User: The target is a transmembrane protein, possibly just one domain of it: MPASASDVLDFWFAEAHAAHWFAASADFDGQIRAQFGGAVEDAANGRLDGWTATPSGWLALLILLDQFPRNLYRHDPRAWATDPAAQRVALSGLSRGDDRQLPAIRRVFAYLPLEHAENPALQRRSVELFEALRVEAPPGEVARFDNFLDYARGHRDVIERFGRFPHRNAVLGRASTADEMDYLARPGAGF

The starting nanobody is: QVQLQESGGGLVQAGGSLRLSCAASGIIDNILAMAWYRQTPGKQRERIAIIVGDGKTSYVDSVKGRFTISRDDAKNTMYLQMNSLIPEDTAVYYCNLNTGEGYFGSSFWGRGTQVTVSS

Modelled complex:
């Protein structure tokens, strides 16, 4: 049975799965591959554009384009291959205000495609969106949304400095510059 | 869990050579950079050589042309070939590995190996 947009969202936002959003887990990756590998392929080939008809479908498509490839293709250029599509889909839905129809925690994943862009203008837009989201953070979650904003600013700073993410160079076959080598030698490079 | 262990240090006469090894145990994913540092008594630890994931290398001026960093991915081992050693190279040498994992990177250090260059 083909996965639906609600299947993607129910899986990603299950309470038990939040611990895995930003940490590697082979078991979690295996679940994504088993349940959504076909959907990731469909999204990559443009077959799920109809999902953008609703804000929830739009977000589900973004997760298939931006998040799941990072789980499925670790240390592989395919982790980032659909990032340009994720960026275009994100910008289109943002122009419609689709993010404003989502709970705050879900908006994080609508904005991450911009944070992942090797593009200074998109990075500035990302920081602006996370700043606004931080203002709207639920009571008791302020520290969590501060952390999201810190990462957005960190990504913006890297792109302002280098024009790209040096931590992707080896996987993408890009030769590092001397300044990028100094950056890569520091703890915390690669976020 | 990644662990690093240096070997190959010791006493050598000026003009001599040593090859340091840094063996990594455990699963190492997404290597961003590997580096050699050294520390002399009373001074801060200095990065002297680096090799990044794409294989490119860089050296500080004091060792350039004399030291060569390399790695053997099949053995999970990094090397520092040190030639034309001088007494000023006397130090504890440390290996360092930086990785990228999701939103968090990790930095691992060896315990260090003593190199003493006699005149």
């Amino acid at each position: 049975m083909p996965a639906s947009a609600s299947d993607v969202l129910d899986f990603w936002f299950a309470e038990a799965h939040a611990a895995h959003w930003f940490a590697a887990s082979a078991d979690f990756d295996g679940q994504i591959r088993a349940q959504f590998g076909g959907a990731v392929e469909d999204a990559a080939n443009g077959r799920l554009d109809g999902w953008t008809a609703t804000p929830s479908g739009w977000l589900a498509l973004l997760i298939l384009l931006d998040q799941f490839p990072r789980n499925l293709y670790r240390h592989d250029p395919r982790a980032w291959a659909t990032d340009p599509a994720a960026q275009r889909v994100a910008l289109s839905g943002l122009s419609r205000g689709d993010d404003r129809q989502l709970p705050a925690i879900r908006r994080v994943f609508a904005y991450l495609p911009l944070e992942h862009a090797e593009n200074p203008a998109l990075q500035r837009r990302s920081v602006e969106l996370f700043e606004a989201l931080r203002v709207e953070a639920p009571p008791g979650e302020v520290a969590r949304f501060d952390n999201f904003l810190d990462y957005a600013r960190g990504h913006r700073d890297v792109i302002e400095r280098f024009g790209r993410f040096p931590h992707r160079n080896a996987v993408l076959g890009r030769a590092s510059t001397a300044d990028e080598m100094d950056y890569l030698a520091r703890p915390g490079a690669g976020f | 869990q990644v662990q690093l262990q240096e070997s190959g240090g010791g006493l050598v006469q000026a003009g001599g050579s040593l090859r340091l090894s840094c063996a990594a145990s455990g699963i190492i994913d997404n290597i961003l950079a590997m580096a050699w540092y050294r520390q002399t008594p009373g001074k801060q630890r200095e990065r002297i050589a680096i090799i990044v994931g794409d294989g490119k290398t860089s050296y500080v001026d004091s060792v350039k042309g004399r030291f060569t960093i390399s790695r053997d991915d099949a053995k999970n081992t990094m090397y520092l070939q040190m030639n034309s050693l001088i007494p000023e190279d006397t130090a504890v040498y440390y290996c360092n590995l930086n990785t990228g994992e999701g939103y968090f990177g990790s930095s691992f250090w060896g315990r260090g190996t003593q190199v003493t260059v006699s005149s």

Advisor: Every structure and outcome discussed here is a computed prediction, not a measurement.

User: Numbering sequentially along each chain, what does the nanobody change A33Q do?

Advisor: It gives a far poorer predicted binder. A33 in CDR1 rests against target L184, and with glutamine no reliable binding pose emerges. The longer, polar side chain probably lacks room.

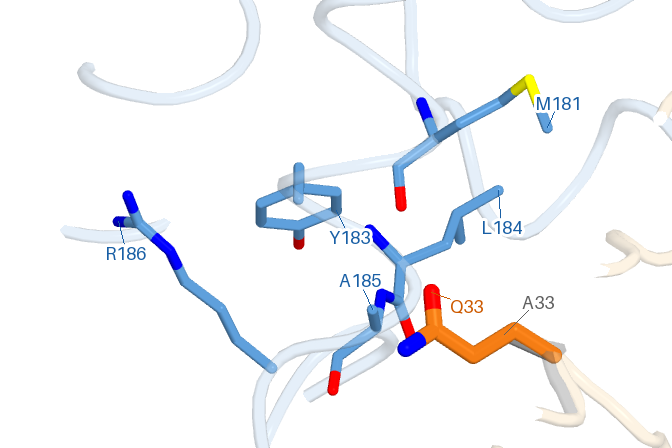
A33Q near target L184 and A185, with the old side chain gray, the new one orange and target residues blue. Here and below, any dashes link polar atoms that lie close in one sampled model; the text follows the consensus of the predictions, so the two can differ.

User: What about L32D?

Advisor: Predicted affinity decreases sharply. L32 in CDR1 lies against target H167, L184 and A189, whereas the variant cannot be placed with confidence. Burying a charge in this largely nonpolar patch is likely costly.

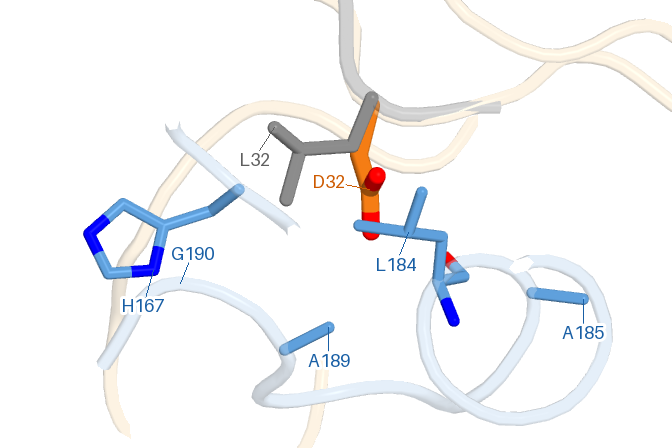
L32D beside target H167, L184 and A189.

User: How does I50Y fare?

Advisor: It is expected to help, and becomes the incumbent. Like isoleucine, this CDR2 tyrosine contacts target M181 and A185, and its ring may cover that helix better. Binder R47 gains a hydrogen bond to the target's A185 backbone, while binder A33 shifts from target L184 to A185. Binder D29 and V52 lose touch with target H75 and L184, respectively.

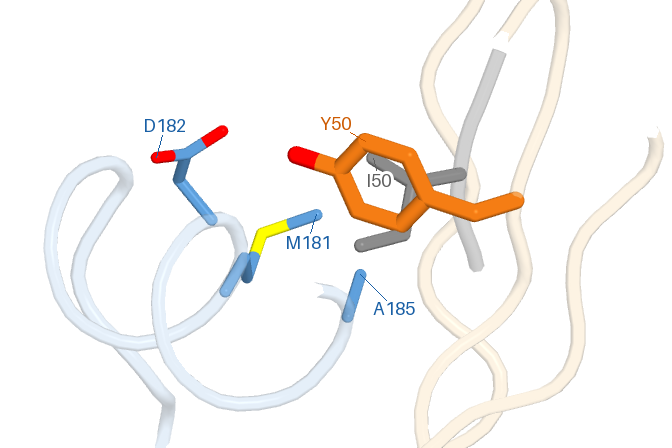
I50Y with target M181, D182 and A185.

User: And L32D/E101D on that design?

Advisor: The pair is predicted to be very harmful. Binder L32 contacts target H167 and L184, and E101 in CDR3 only grazes target R70; the variant has no dependable pose. Given its earlier effect alone, L32D probably suffices to explain this.

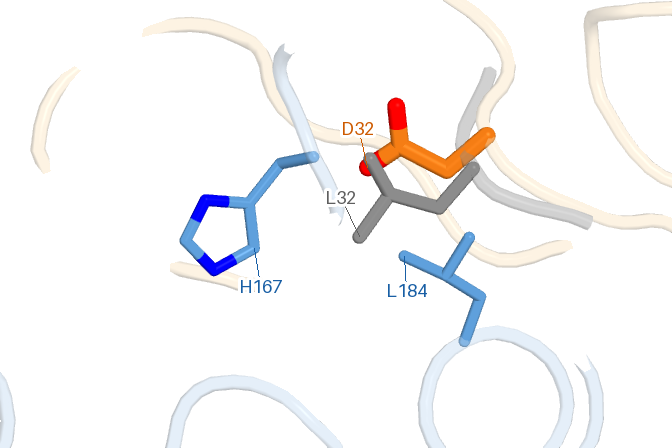
L32D near target H167 and L184.

User: What happens with Y50I/E101D?

Advisor: Predicted affinity decreases, so Y50 stays. Isoleucine still meets target M181 and A185, and D101 makes no lasting contact. Binder A33 and V52 regain target L184, and binder D54 bonds to target S176's backbone, but binder R47 loses its backbone bond to target A185. This largely mirrors I50Y, suggesting that the tyrosine matters, though E101D may contribute.

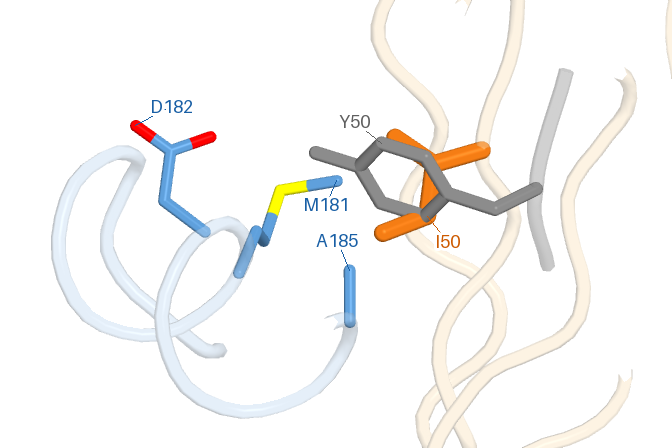
Y50I beside target M181, D182 and A185.

User: What does G102T do?

Advisor: It is predicted to be harmless but no improvement, so the incumbent stands. This CDR3 glycine just brushes target F191, and threonine just brushes target R74.

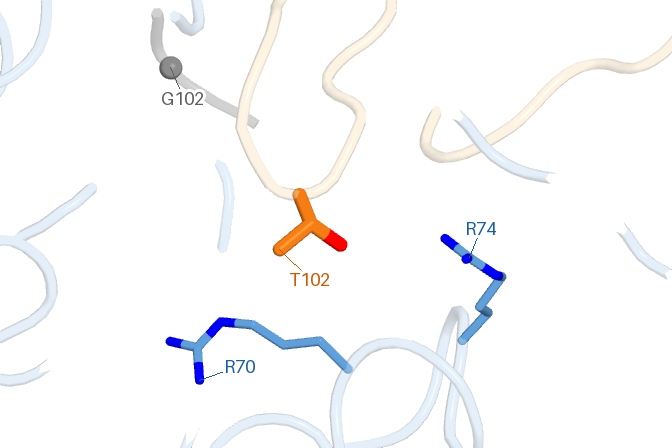
G102T with target R70 and R74.

User: How about V52I/G102R?

Advisor: This is a better predicted binder, and both changes carry forward. Where glycine offers almost nothing, R102 hydrogen-bonds to target Q67, N71 and the W21 backbone, a job suited to arginine's reach and multiple donors. In CDR2, I52 keeps valine's contact with target M181 and adds L184. Binder Y50 also gains hydrogen bonds to target D182. The trial cannot divide the credit.

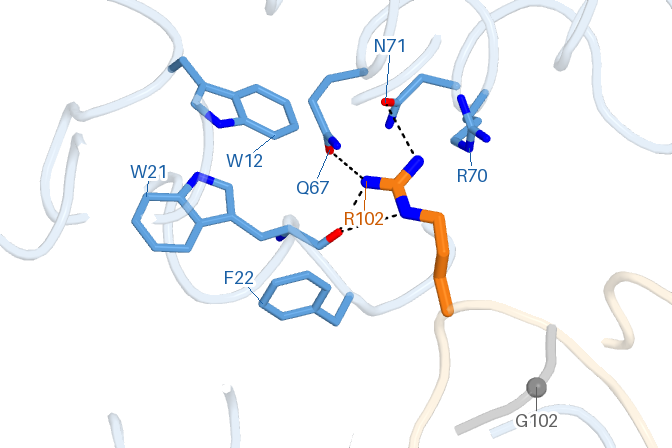
G102R among target W21, Q67 and N71.

User: And Y103M?

Advisor: Predicted affinity is about unchanged, so Y103 stays in CDR3. Tyrosine touches target F22; methionine adds target L112 and Y151, and binder R102 also reaches F22. These extra contacts bring no evident benefit.

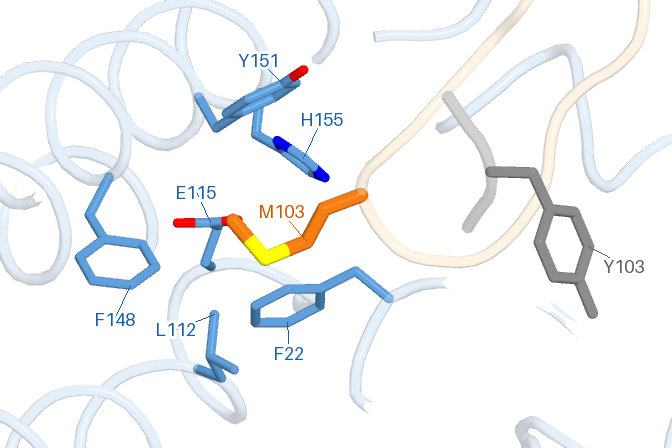
Y103M near target F22, L112 and Y151.

User: What comes of N30L/I52F?

Advisor: It is expected to hurt badly. In the incumbent, the backbone of CDR1's N30 bonds to target H75, and I52 sits against target M181 and L184. The variant finds no convincing pose. Phenylalanine may be too bulky, but either change could be responsible.

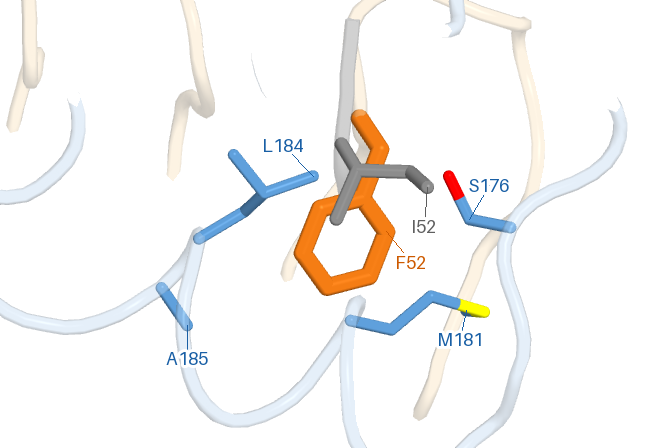
I52F beside target M181 and L184.

User: What about G100W/E101G/S106K?

Advisor: Predicted affinity increases, making this CDR3 variant the incumbent. G100 only skims target G190, whereas W100 lies against target H167, G190 and F191 and hydrogen-bonds to H167. G101 gives up glutamate's salt bridge to target R70 and its H167 contact, and neither residue at binder position 106 engages steadily. Among other shifts, binder Y37 gains target P187 and binder R102 bonds to target Q67's backbone, while binder I52 loses target L184. The broad indole plausibly fills unused space, but no change is isolated.

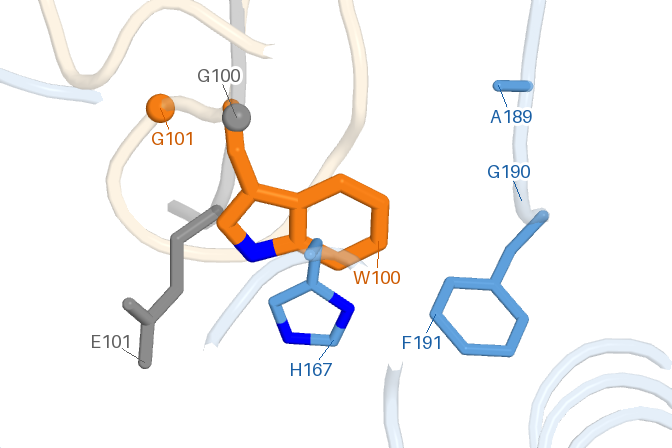
G100W/E101G with target H167, G190 and F191.

User: How does N30T do?

Advisor: It is predicted to be neutral and is not kept. Threonine hydrogen-bonds to target H75, as the N30 backbone does, so one small polar residue seems to substitute for another.

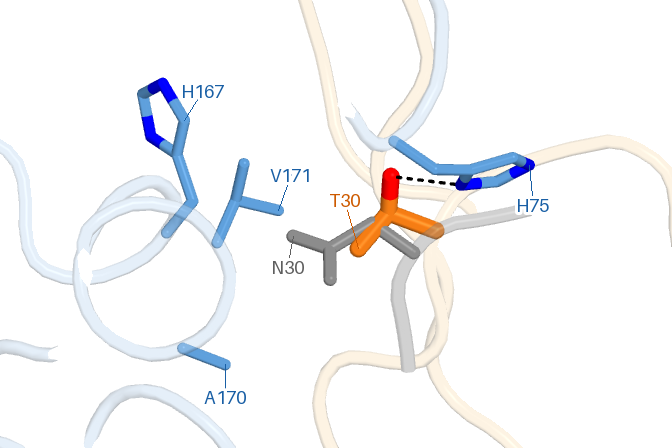
N30T near target H75 and H167.

User: And N98Y?

Advisor: The result is a much poorer predicted binder. N98 in CDR3 hydrogen-bonds to the target backbone at L184, A185 and R186, and tyrosine leaves no trustworthy pose. A large ring probably cannot reproduce the compact amide's fit at this helix end.

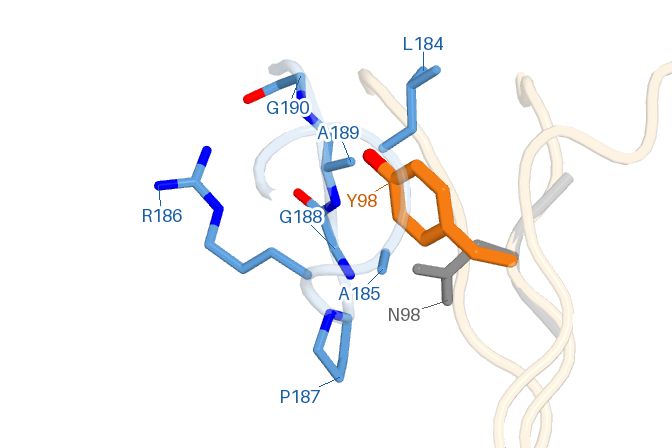
N98Y beside target L184, A185 and R186.

User: What does R102N do?

Advisor: Predicted affinity decreases steeply. Arginine bonds to target W21, Q67 and N71 and leans on R70; with asparagine, the complex is no longer confidently modelled. Though polar, asparagine is presumably too short to reach those partners.

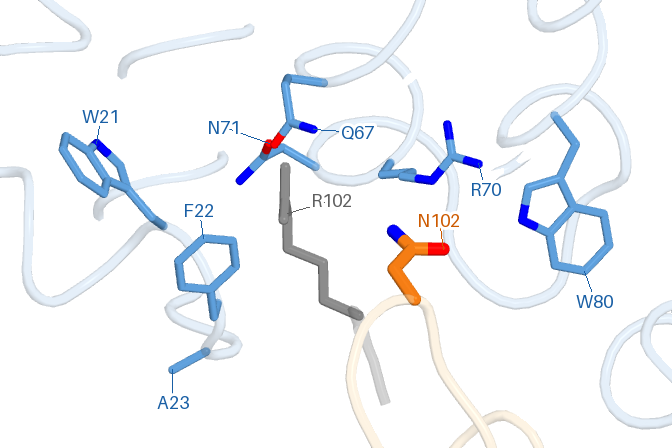
R102N among target W21, Q67, R70 and N71.

User: How about Y103N?

Advisor: It is predicted to be helpful and joins the incumbent. Tyrosine contacts target F22 and H116, while asparagine keeps only F22. The contacts do not explain the gain.

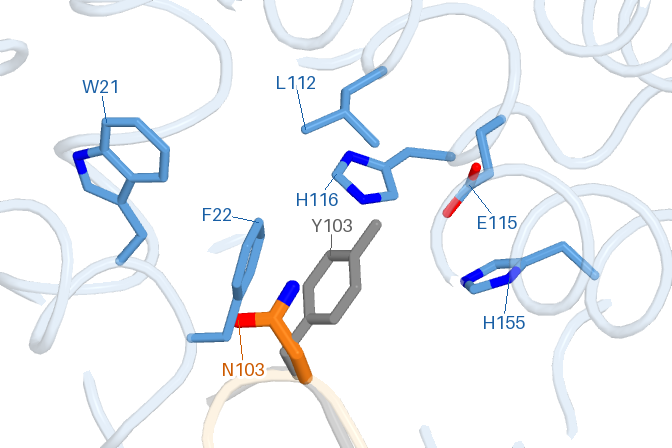
Y103N with target F22 and H116.

User: What happens with W100S/R102L?

Advisor: Together they are expected to hurt greatly. Serine trades tryptophan's packing against target H167, G190 and F191 for a bond to the F191 backbone. Leucine retains only target F22 and cannot make arginine's side-chain hydrogen bonds. Both losses probably matter, despite a new backbone bond between binder G105 and target G190.

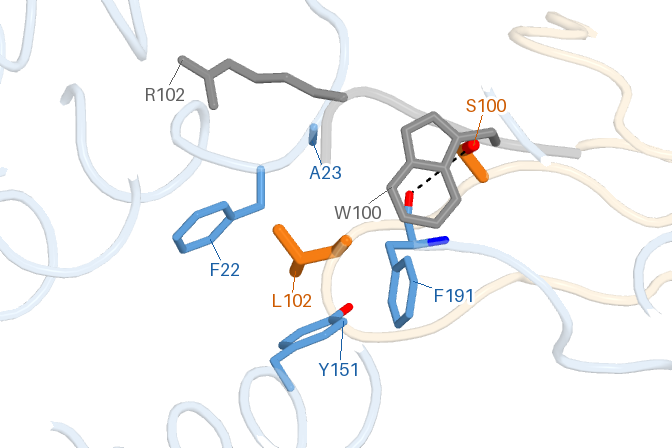
W100S/R102L near target F22, A23 and F191.

User: And I52Q?

Advisor: It yields a far poorer predicted binder and is dropped. Glutamine touches target M181 and L184, as isoleucine does, but binder K56 loses its bond to target S176's backbone. A polar amide likely suits this greasy patch poorly.

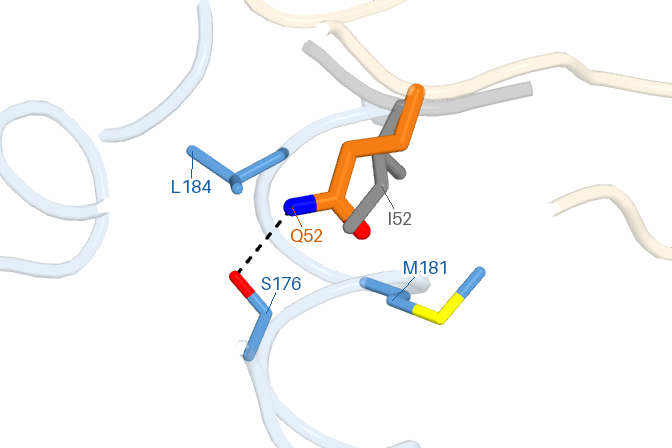
I52Q beside target S176, M181 and L184.

User: Which design is best overall?

Advisor: The one carrying I50Y/V52I/G100W/E101G/G102R/Y103N/S106K, a far better predicted binder than the start, with a confidently modelled interface: QVQLQESGGGLVQAGGSLRLSCAASGIIDNILAMAWYRQTPGKQRERIAYIIGDGKTSYVDSVKGRFTISRDDAKNTMYLQMNSLIPEDTAVYYCNLNTWGRNFGKSFWGRGTQVTVSS

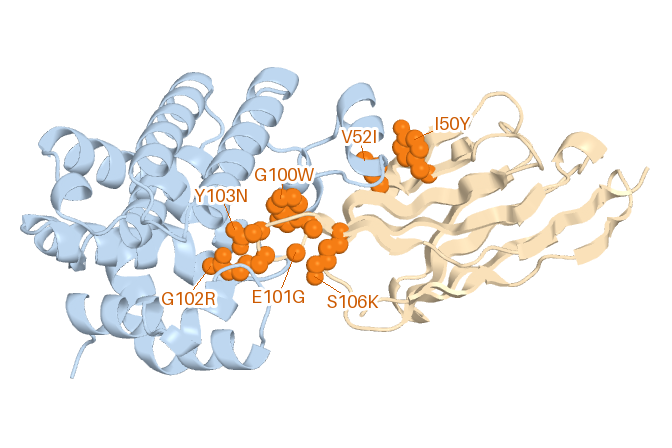
The final complex, with the target pale blue, the binder pale orange and side chains that differ from the start as orange spheres.

User: What does this target want from a binder?

Advisor: Along target M181 to R186, the predictions favor an aromatic Y50, a medium-sized hydrophobic residue such as I52, a nonpolar L32 and a small A33. Binder N98 supplies a compact amide for the target backbone, and framework R47 forms a salt bridge with target D182.

In CDR3, they favor a long hydrogen-bond donor, R102, reaching target W21, Q67 and N71, and probably a large aromatic, W100, against target H167, G190 and F191. Binder position 103 does best with asparagine among the residues tried, so more contacts need not mean higher predicted affinity.

They disfavor a negative charge at binder position 32, bulk at 33 or 98, a polar side chain at 52, and shortening the arginine at 102.